# Side-chain replacements in a nanobody against an Imm33 domain protein

The target, an Imm33 domain-containing immunity protein from Actinomycetes: MGTFDCIPRAGGCVVSKNVINGVAPVRWMVRHEPLNPMDNGWRVFSGIDTDEFIADPHNMAVVDYNTLCDIEPACIPVFALPAGSDIQLIIDDEGRRRWFDSNSGDELLF

The starting nanobody: QVQLVESGGGMVQPGGSLRLSCAASGFTVRDATMSWVRRAPGKGPEWVSTISAKDGKTDYADSVKGRFTISRDNAKNTLYLQMNSLKPEDTALYYCAKMEFYGYQIGFYWGQGTQVTVSS

Co-folded model of the target and the binder:
Amino acid sequence: MGTFDCIPRAGGCVVSKNVINGVAPVRWMVRHEPLNPMDNGWRVFSGIDTDEFIADPHNMAVVDYNTLCDIEPACIPVFALPAGSDIQLIIDDEGRRRWFDSNSGDELLF
Amino acid sequence: QVQLVESGGGMVQPGGSLRLSCAASGFTVRDATMSWVRRAPGKGPEWVSTISAKDGKTDYADSVKGRFTISRDNAKNTLYLQMNSLKPEDTALYYCAKMEFYGYQIGFYWGQGTQVTVSS
Repeated sequence: MGTFDCIPRAGGCVVSKNVINGVAPVRWMVRHEPLNPMDNGWRVFSGIDTDEFIADPHNMAVVDYNTLCDIEPACIPVFALPAGSDIQLIIDDEGRRRWFDSNSGDELLF
Repeated sequence: QVQLVESGGGMVQPGGSLRLSCAASGFTVRDATMSWVRRAPGKGPEWVSTISAKDGKTDYADSVKGRFTISRDNAKNTLYLQMNSLKPEDTALYYCAKMEFYGYQIGFYWGQGTQVTVSS
């Protein structure tokens, strides 16, 4: 029982429990500077996470990035984006995953 | 300044119990949201349990619910994880973690870890 590693040694990230528990899909990710060797810097949120929800550390979990990728495979191609990245995932009416830069609004192509 | 020192690991047979401790310094455990996170051999981190700052609300990963209990002793500034009905898949290096915020920037600090090995 365990996560299969799509990205070897991808490190840990902080993910909303709404994503971990399957309540809502990934909507928004930011990459901070890592705080320790096992932290890859990614912070991952769902579309139903309010500011109050995000501000409470109880609502967040540290997980292997590969665990996140098992939940949402669209997170695989964005792994290598640099610290400072701020991106949003839009799932269209047909279920297609499209990433957009939060600042420019431009679609990211992989 | 922030230091977290885990202890209480060891070898135990399946079905056994262990209690892990995390001695904290440089901050007050009651005022921080604290978590236990584990790393099985060759794997990345897996969240285990959280206890909230102040009110002490707890939460657990599905894999440990009903078997593990997170707690703290505010007088000793120490976090605990009581692990019962241990299974071989619980074998891992266990870390206590302090969650930290600056606005929407969320991070964590952890100690060196304490090894738990469950085998017959």

The site centres on target strand residues V14, R43 and M60 to D64, bordered by helical K17, A55, P57 and H58 and loop residues H32, N36 and M38. The nanobody's framework residues P45 and W47 form backbone hydrogen bonds with target D64 and V62. CDR2 meets target K17 and H58, while CDR3 covers a largely nonpolar patch around target V14, P57, M60 and V62.

Every structure and effect described here comes from computation, not measurement. Numbering is sequential along each chain, with no antibody scheme, and residues are the nanobody's unless assigned to the target. Each trial is compared with the parent, the best design so far.

## Trial 1: Y104K

Y104K is predicted to reduce affinity. In CDR3, Y104 only grazes target H32, yet with lysine the nanobody cannot be placed reliably. So faint a contact does not explain the loss. Tyrosine stays.

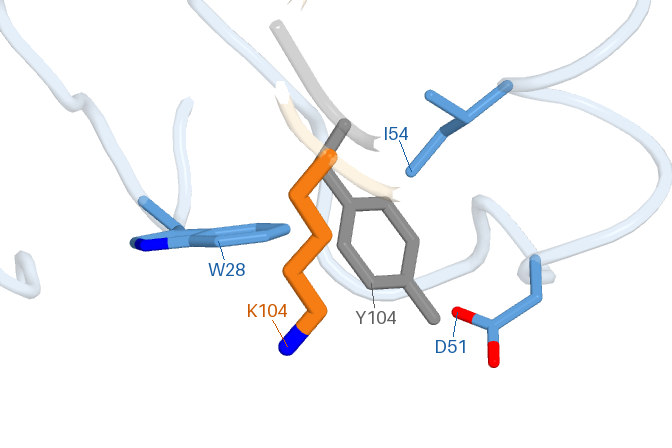
Y104K beside target W28, D51 and I54, with the old side chain gray, the new one orange and target residues blue, as in all close-ups. Throughout, dashed lines are the polar contacts of just the one model drawn; only those that persist from model to model count as bonds in the text.

## Trial 2: T33I

The computed effect of T33I is strongly unfavorable for binding. T33, in CDR1, rests against target P57, and isoleucine leaves the binding mode uncertain. Both are beta-branched, so the extra bulk may be the difficulty. Threonine is retained.

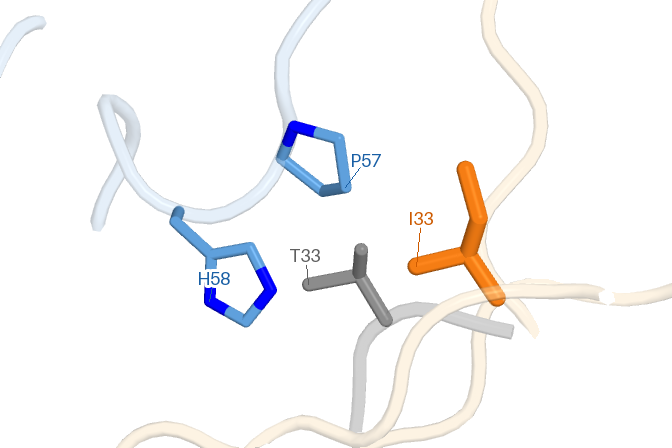
T33I beside target P57 and H58.

## Trial 3: G107M

With G107M, predicted affinity is neither gained nor lost. The CDR3 glycine skims target L35 and R43, whereas methionine settles against target L35. Other packing appears, but F108 loses its backbone hydrogen bond to target N36, so the changes may cancel. The parent stands.

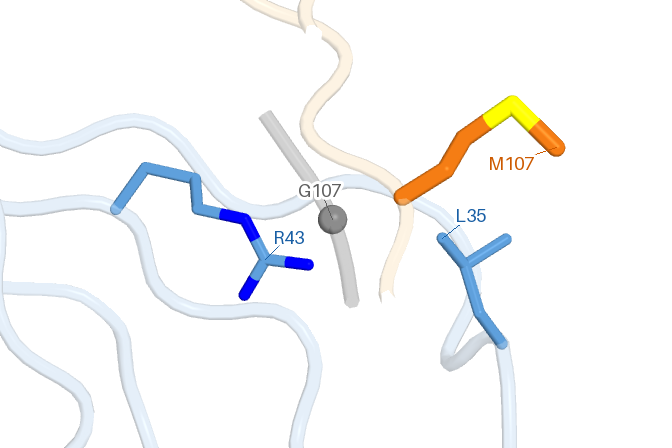
G107M with target L35 and R43.

## Trial 4: D59Q

The modelled verdict on D59Q is strongly destabilizing for binding. D59, in CDR2, forms a salt bridge with target K17. Glutamine is polar but uncharged, and no dependable complex emerges, suggesting that the charge matters. Aspartate stays.

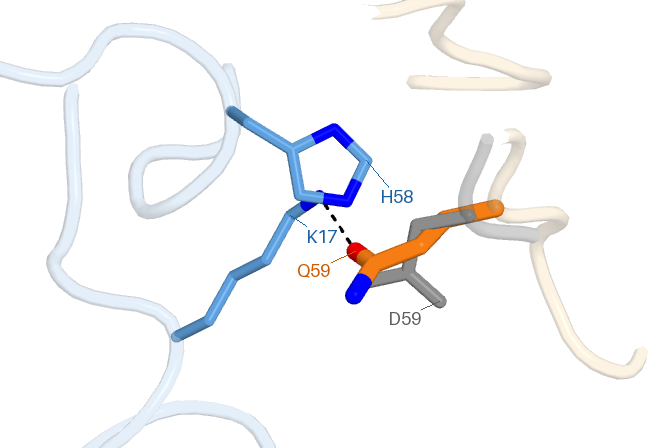
D59Q near target K17 and H58.

## Trial 5: D59G

D59G is predicted to reduce affinity sharply. Glycine removes the side chain that pairs with target K17, and the pose is again uncertain. Added flexibility could contribute, but the missing carboxylate is what both replacements share. The parent is unchanged.

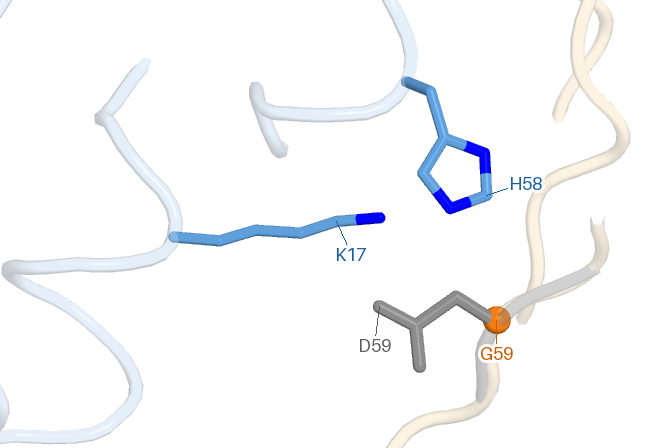
D59G, laid onto the parent's pose, with target K17 and H58.

## Trial 6: F101W/F108L

The computed effect of F101W/F108L is neutral for binding. In CDR3, F101 lies against target A55, D56 and P57; tryptophan trades target D56 for I54 and M60. Leucine at 108 keeps target V14 and V62 but gives up target D39 and the hydrogen bond to N36. The pair hides any individual effects and is not adopted.

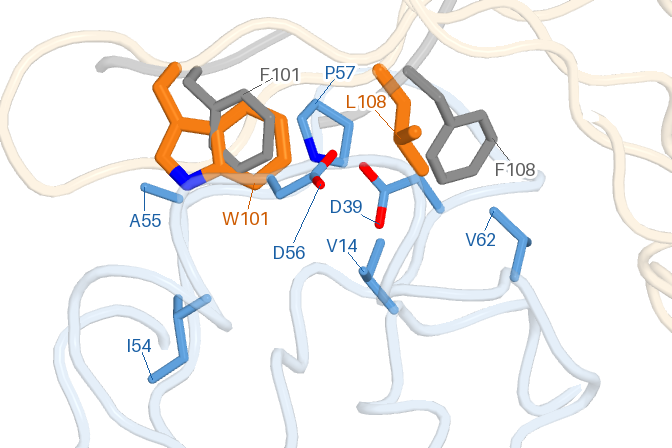
F101W/F108L among target V14, D39, I54, A55, D56, P57 and V62.

## Trial 7: S52H/Q105D

As a result of S52H/Q105D, much predicted affinity is lost. S52 in CDR2 hydrogen-bonds to target H58, and Q105 in CDR3 leans on target H32. The variant has no trustworthy placement. Histidine may crowd a spot suited to serine, or the new charge may be unwelcome. Both are dropped.

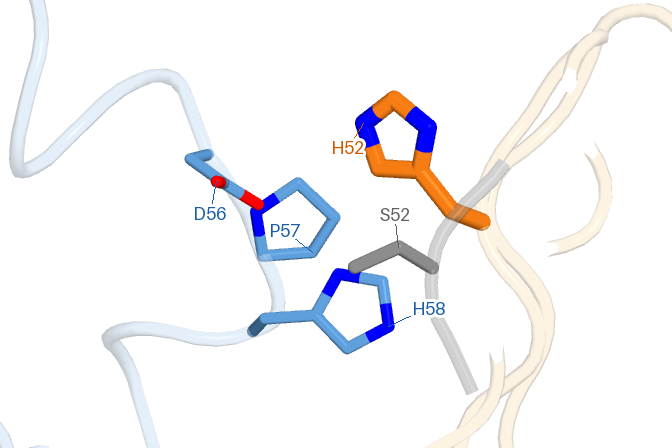
S52H beside target D56, P57 and H58.

## Trial 8: M99W

For M99W, the modelled verdict is stabilizing for binding. Methionine at this CDR3 position engages only target P57, while tryptophan spans target V14, P57, M60 and V62. Y109 also picks up target L35. The broad indole probably buries nonpolar surface that methionine leaves uncovered. This variant becomes the parent.

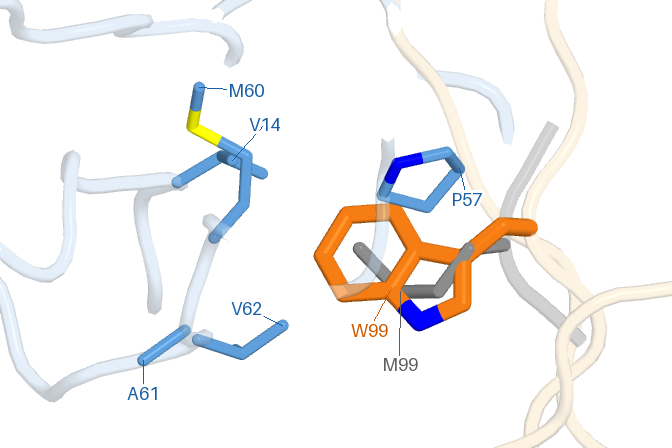
M99W against target V14, P57, M60, A61 and V62.

## Trial 9: W99L

W99L is expected to reduce affinity greatly. Leucine retains only target P57, and Y109 loses target L35. Hydrophobicity alone appears insufficient without the reach to cross the patch. Tryptophan stays.

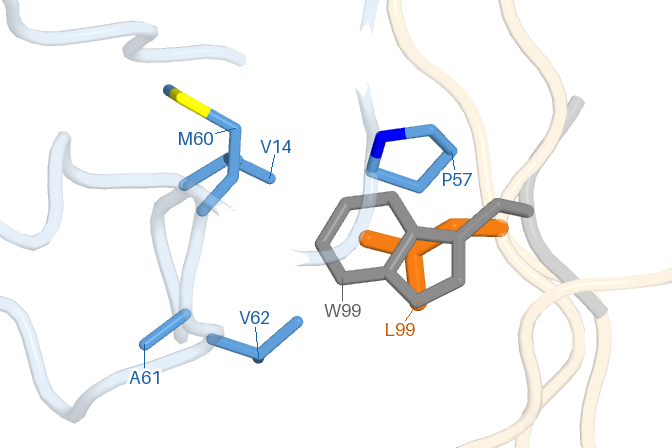
W99L with target V14, P57, M60, A61 and V62.

## Trial 10: D59Y/Q105H

The predicted effect of D59Y/Q105H is strongly unfavorable. Tyrosine cannot form the salt bridge to target K17, histidine replaces the glutamine against target H32, and the complex becomes uncertain. Lost charge would fit the other D59 variants, although Q105H may contribute. Neither is kept.

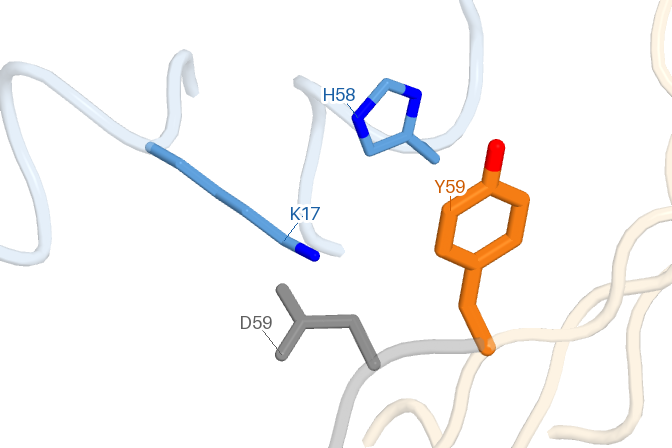
D59Y near target K17 and H58.

## Trial 11: Y104K/I106V

With Y104K/I106V, a great deal of computed affinity is lost. In this parent, Y104 hydrogen-bonds to target D51, while I106 makes backbone hydrogen bonds to target H32 and R43 and lies against target R43 and F45. The variant cannot be positioned with confidence. Y104K was harmful alone, but valine's share is unknown. The parent stands.

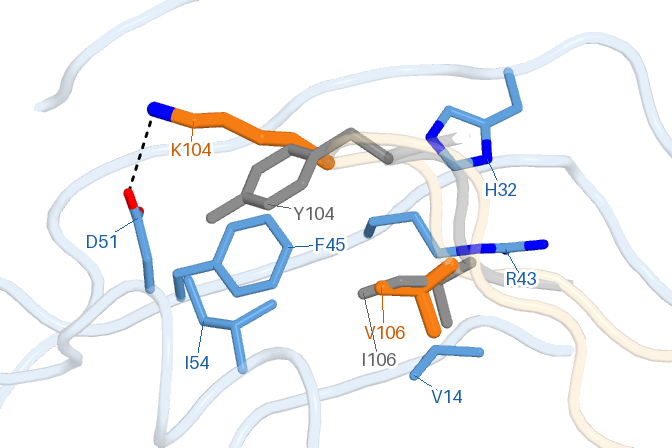
Y104K/I106V among target V14, H32, R43, F45, D51 and I54.

## Trial 12: W99T

The modelled verdict on W99T is strongly destabilizing for binding. No reliable pose remains, and small, polar threonine presumably cannot cover target V14, P57, M60 and V62 as the indole does. W99 is retained.

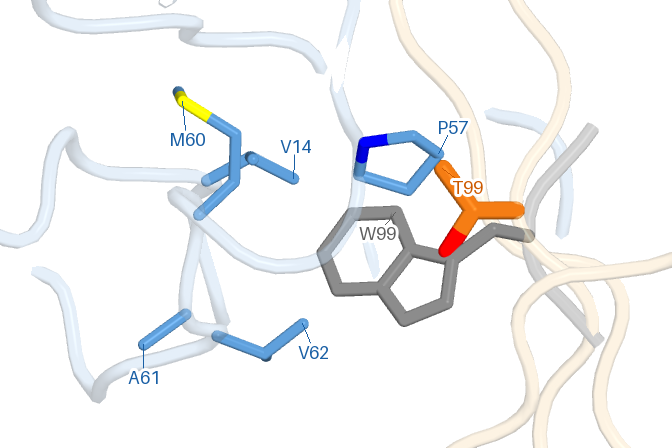
W99T with target V14, P57, M60, A61 and V62.

## Trial 13: K57L

K57L is predicted to be affinity-neutral. Lysine and leucine both lie against target H58, so this CDR2 contact seems to depend on aliphatic carbons more than on charge. The parent keeps lysine.

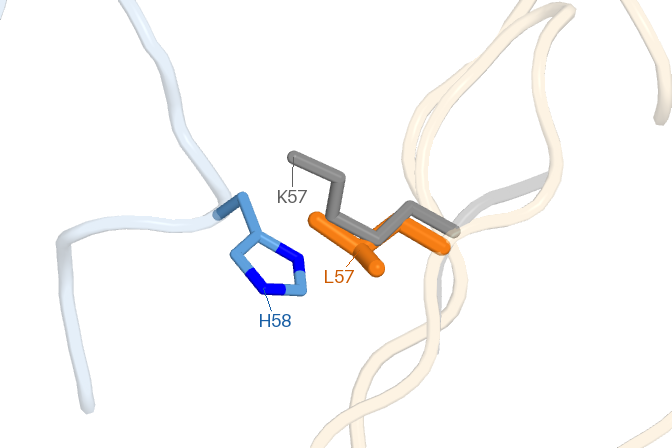
K57L beside target H58.

## Trial 14: F101W/I106L

The computed effect of F101W/I106L is favorable for binding. F101 touches target A55 and P57; tryptophan gives up the proline but adds a hydrogen bond to the alanine's backbone, which a phenyl ring cannot donate. At 106, leucine keeps the backbone bond to target R43, loses that to target H32, and shifts its packing from target R43 and F45 to P57 and M60. Y109 loses target L35.

Either the new hydrogen bond or the repacking could explain the gain, since neither replacement is tested alone. Both pass into the new parent.

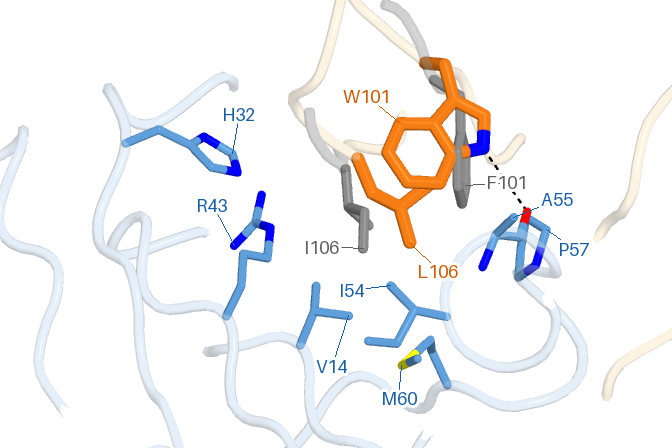
F101W/I106L among target V14, H32, R43, I54, A55, P57 and M60.

## Trial 15: T33V

T33V brings neither gain nor loss in predicted affinity. Valine meets target P57 as threonine does, although W99 loses target M60. Set beside T33I, this suggests that size matters more here than the hydroxyl. Threonine stays.

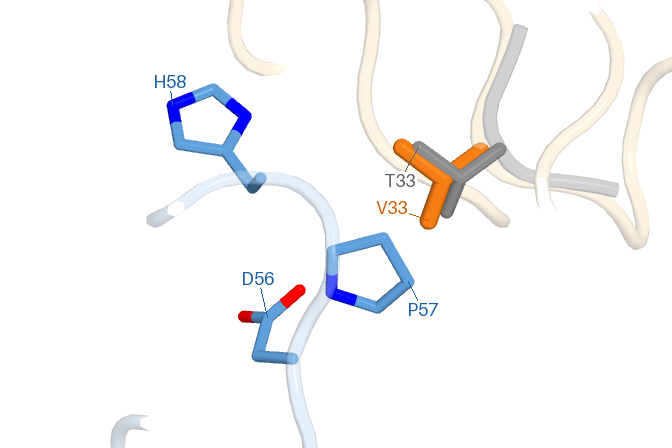
T33V beside target D56, P57 and H58.

## Trial 16: T33M/F108R

For T33M/F108R, the modelled verdict is strongly destabilizing for binding. The parent has T33 against target P57 and F108 against target V14, D39 and V62; the variant's placement is unresolved. Methionine may be too long, or arginine may bring charge onto the valines. Neither is carried forward.

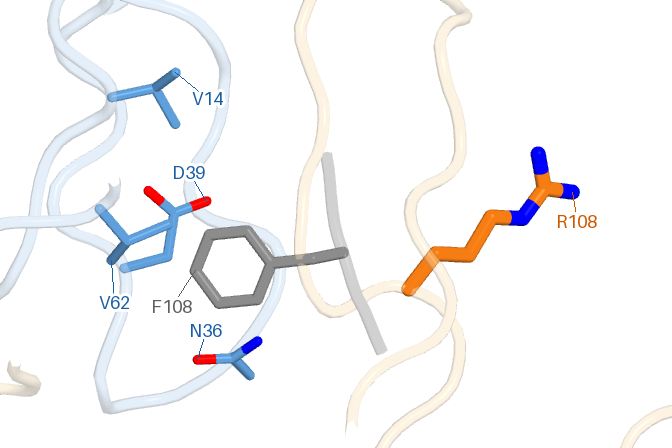
F108R with target V14, N36, D39 and V62.

## Trial 17: W99M

W99M is predicted to reduce affinity. Where tryptophan covers the nonpolar patch, methionine only brushes target P57 and V62. W101 gains target P57 and a hydrogen bond to the backbone of target I54, and L106 reaches target V14, but these apparently do not compensate. Tryptophan stays.

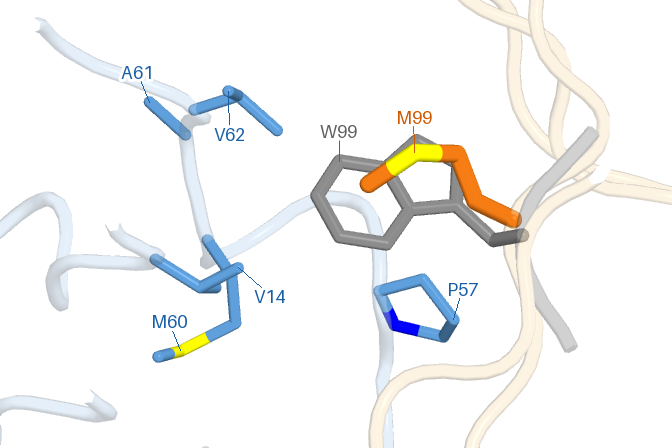
W99M against target V14, P57, M60, A61 and V62.

## Trial 18: F108L

The computed effect of F108L is favorable for binding. Leucine keeps target V62 but gives up target V14, D39 and the backbone bond to N36. Framework W47 and W110 both gain packing against target V62, while L106 loses target M60 and W110 loses target N36.

A smaller side chain may let the framework settle around the valine, though the contacts do not clearly explain the gain. The same replacement was part of a neutral pair in trial 6, so its benefit may depend on its neighbours. This variant becomes the parent.

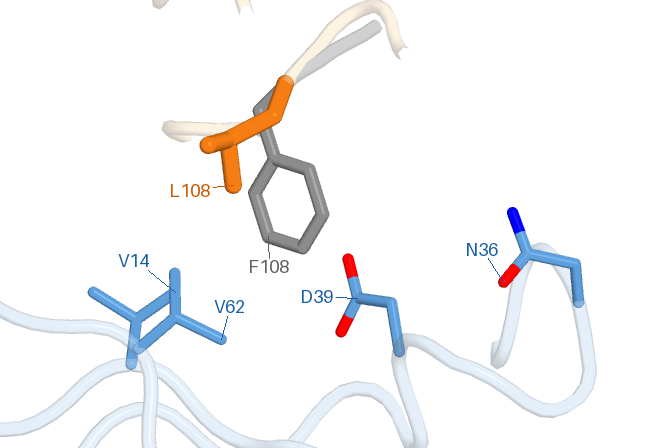
F108L with target V14, N36, D39 and V62.

## Trial 19: Q105T

With Q105T, expected affinity is neither gained nor lost. Threonine touches target H32 as glutamine does, suggesting that the long amide is dispensable. The parent keeps glutamine.

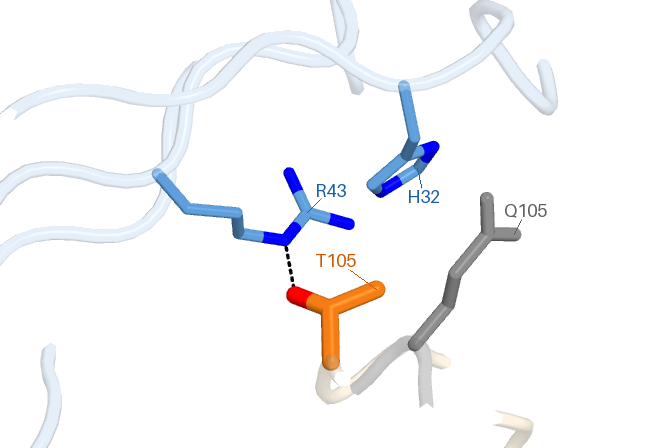
Q105T near target H32 and R43.

## The design with M99W/F101W/I106L/F108L

The best design comes from trial 18. Its interface is confidently modelled, and it is predicted to bind far better than the starting nanobody.

Its sequence: QVQLVESGGGMVQPGGSLRLSCAASGFTVRDATMSWVRRAPGKGPEWVSTISAKDGKTDYADSVKGRFTISRDNAKNTLYLQMNSLKPEDTALYYCAKWEWYGYQLGLYWGQGTQVTVSS

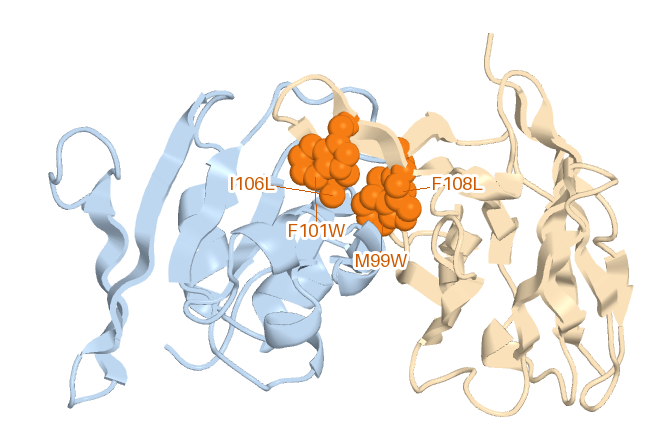
The final complex, with the target pale blue, the nanobody pale orange and the side chains of M99W/F101W/I106L/F108L as orange spheres.

## What this target wants from a binder

The predictions favor broad nonpolar coverage of target V14, P57, M60 and V62, alongside framework backbone pairing with target V62 and D64. The clearest preference is tryptophan at 99, where methionine, leucine and threonine all fall short. Around it, they favor W101 and L106 as a pair and, in that setting, leucine at 108.

At the polar edge, they favor aspartate at 59 opposite target K17 and tyrosine over lysine at 104. Position 33 suits compact threonine or valine against target P57, while leucine at 57 and threonine at 105 are tolerated without benefit.

The predictions argue against shrinking 99, removing the charge at 59 or enlarging 33. Histidine at 52, aspartate at 105 and arginine at 108 also warrant caution, although each appears only in an unfavorable pair.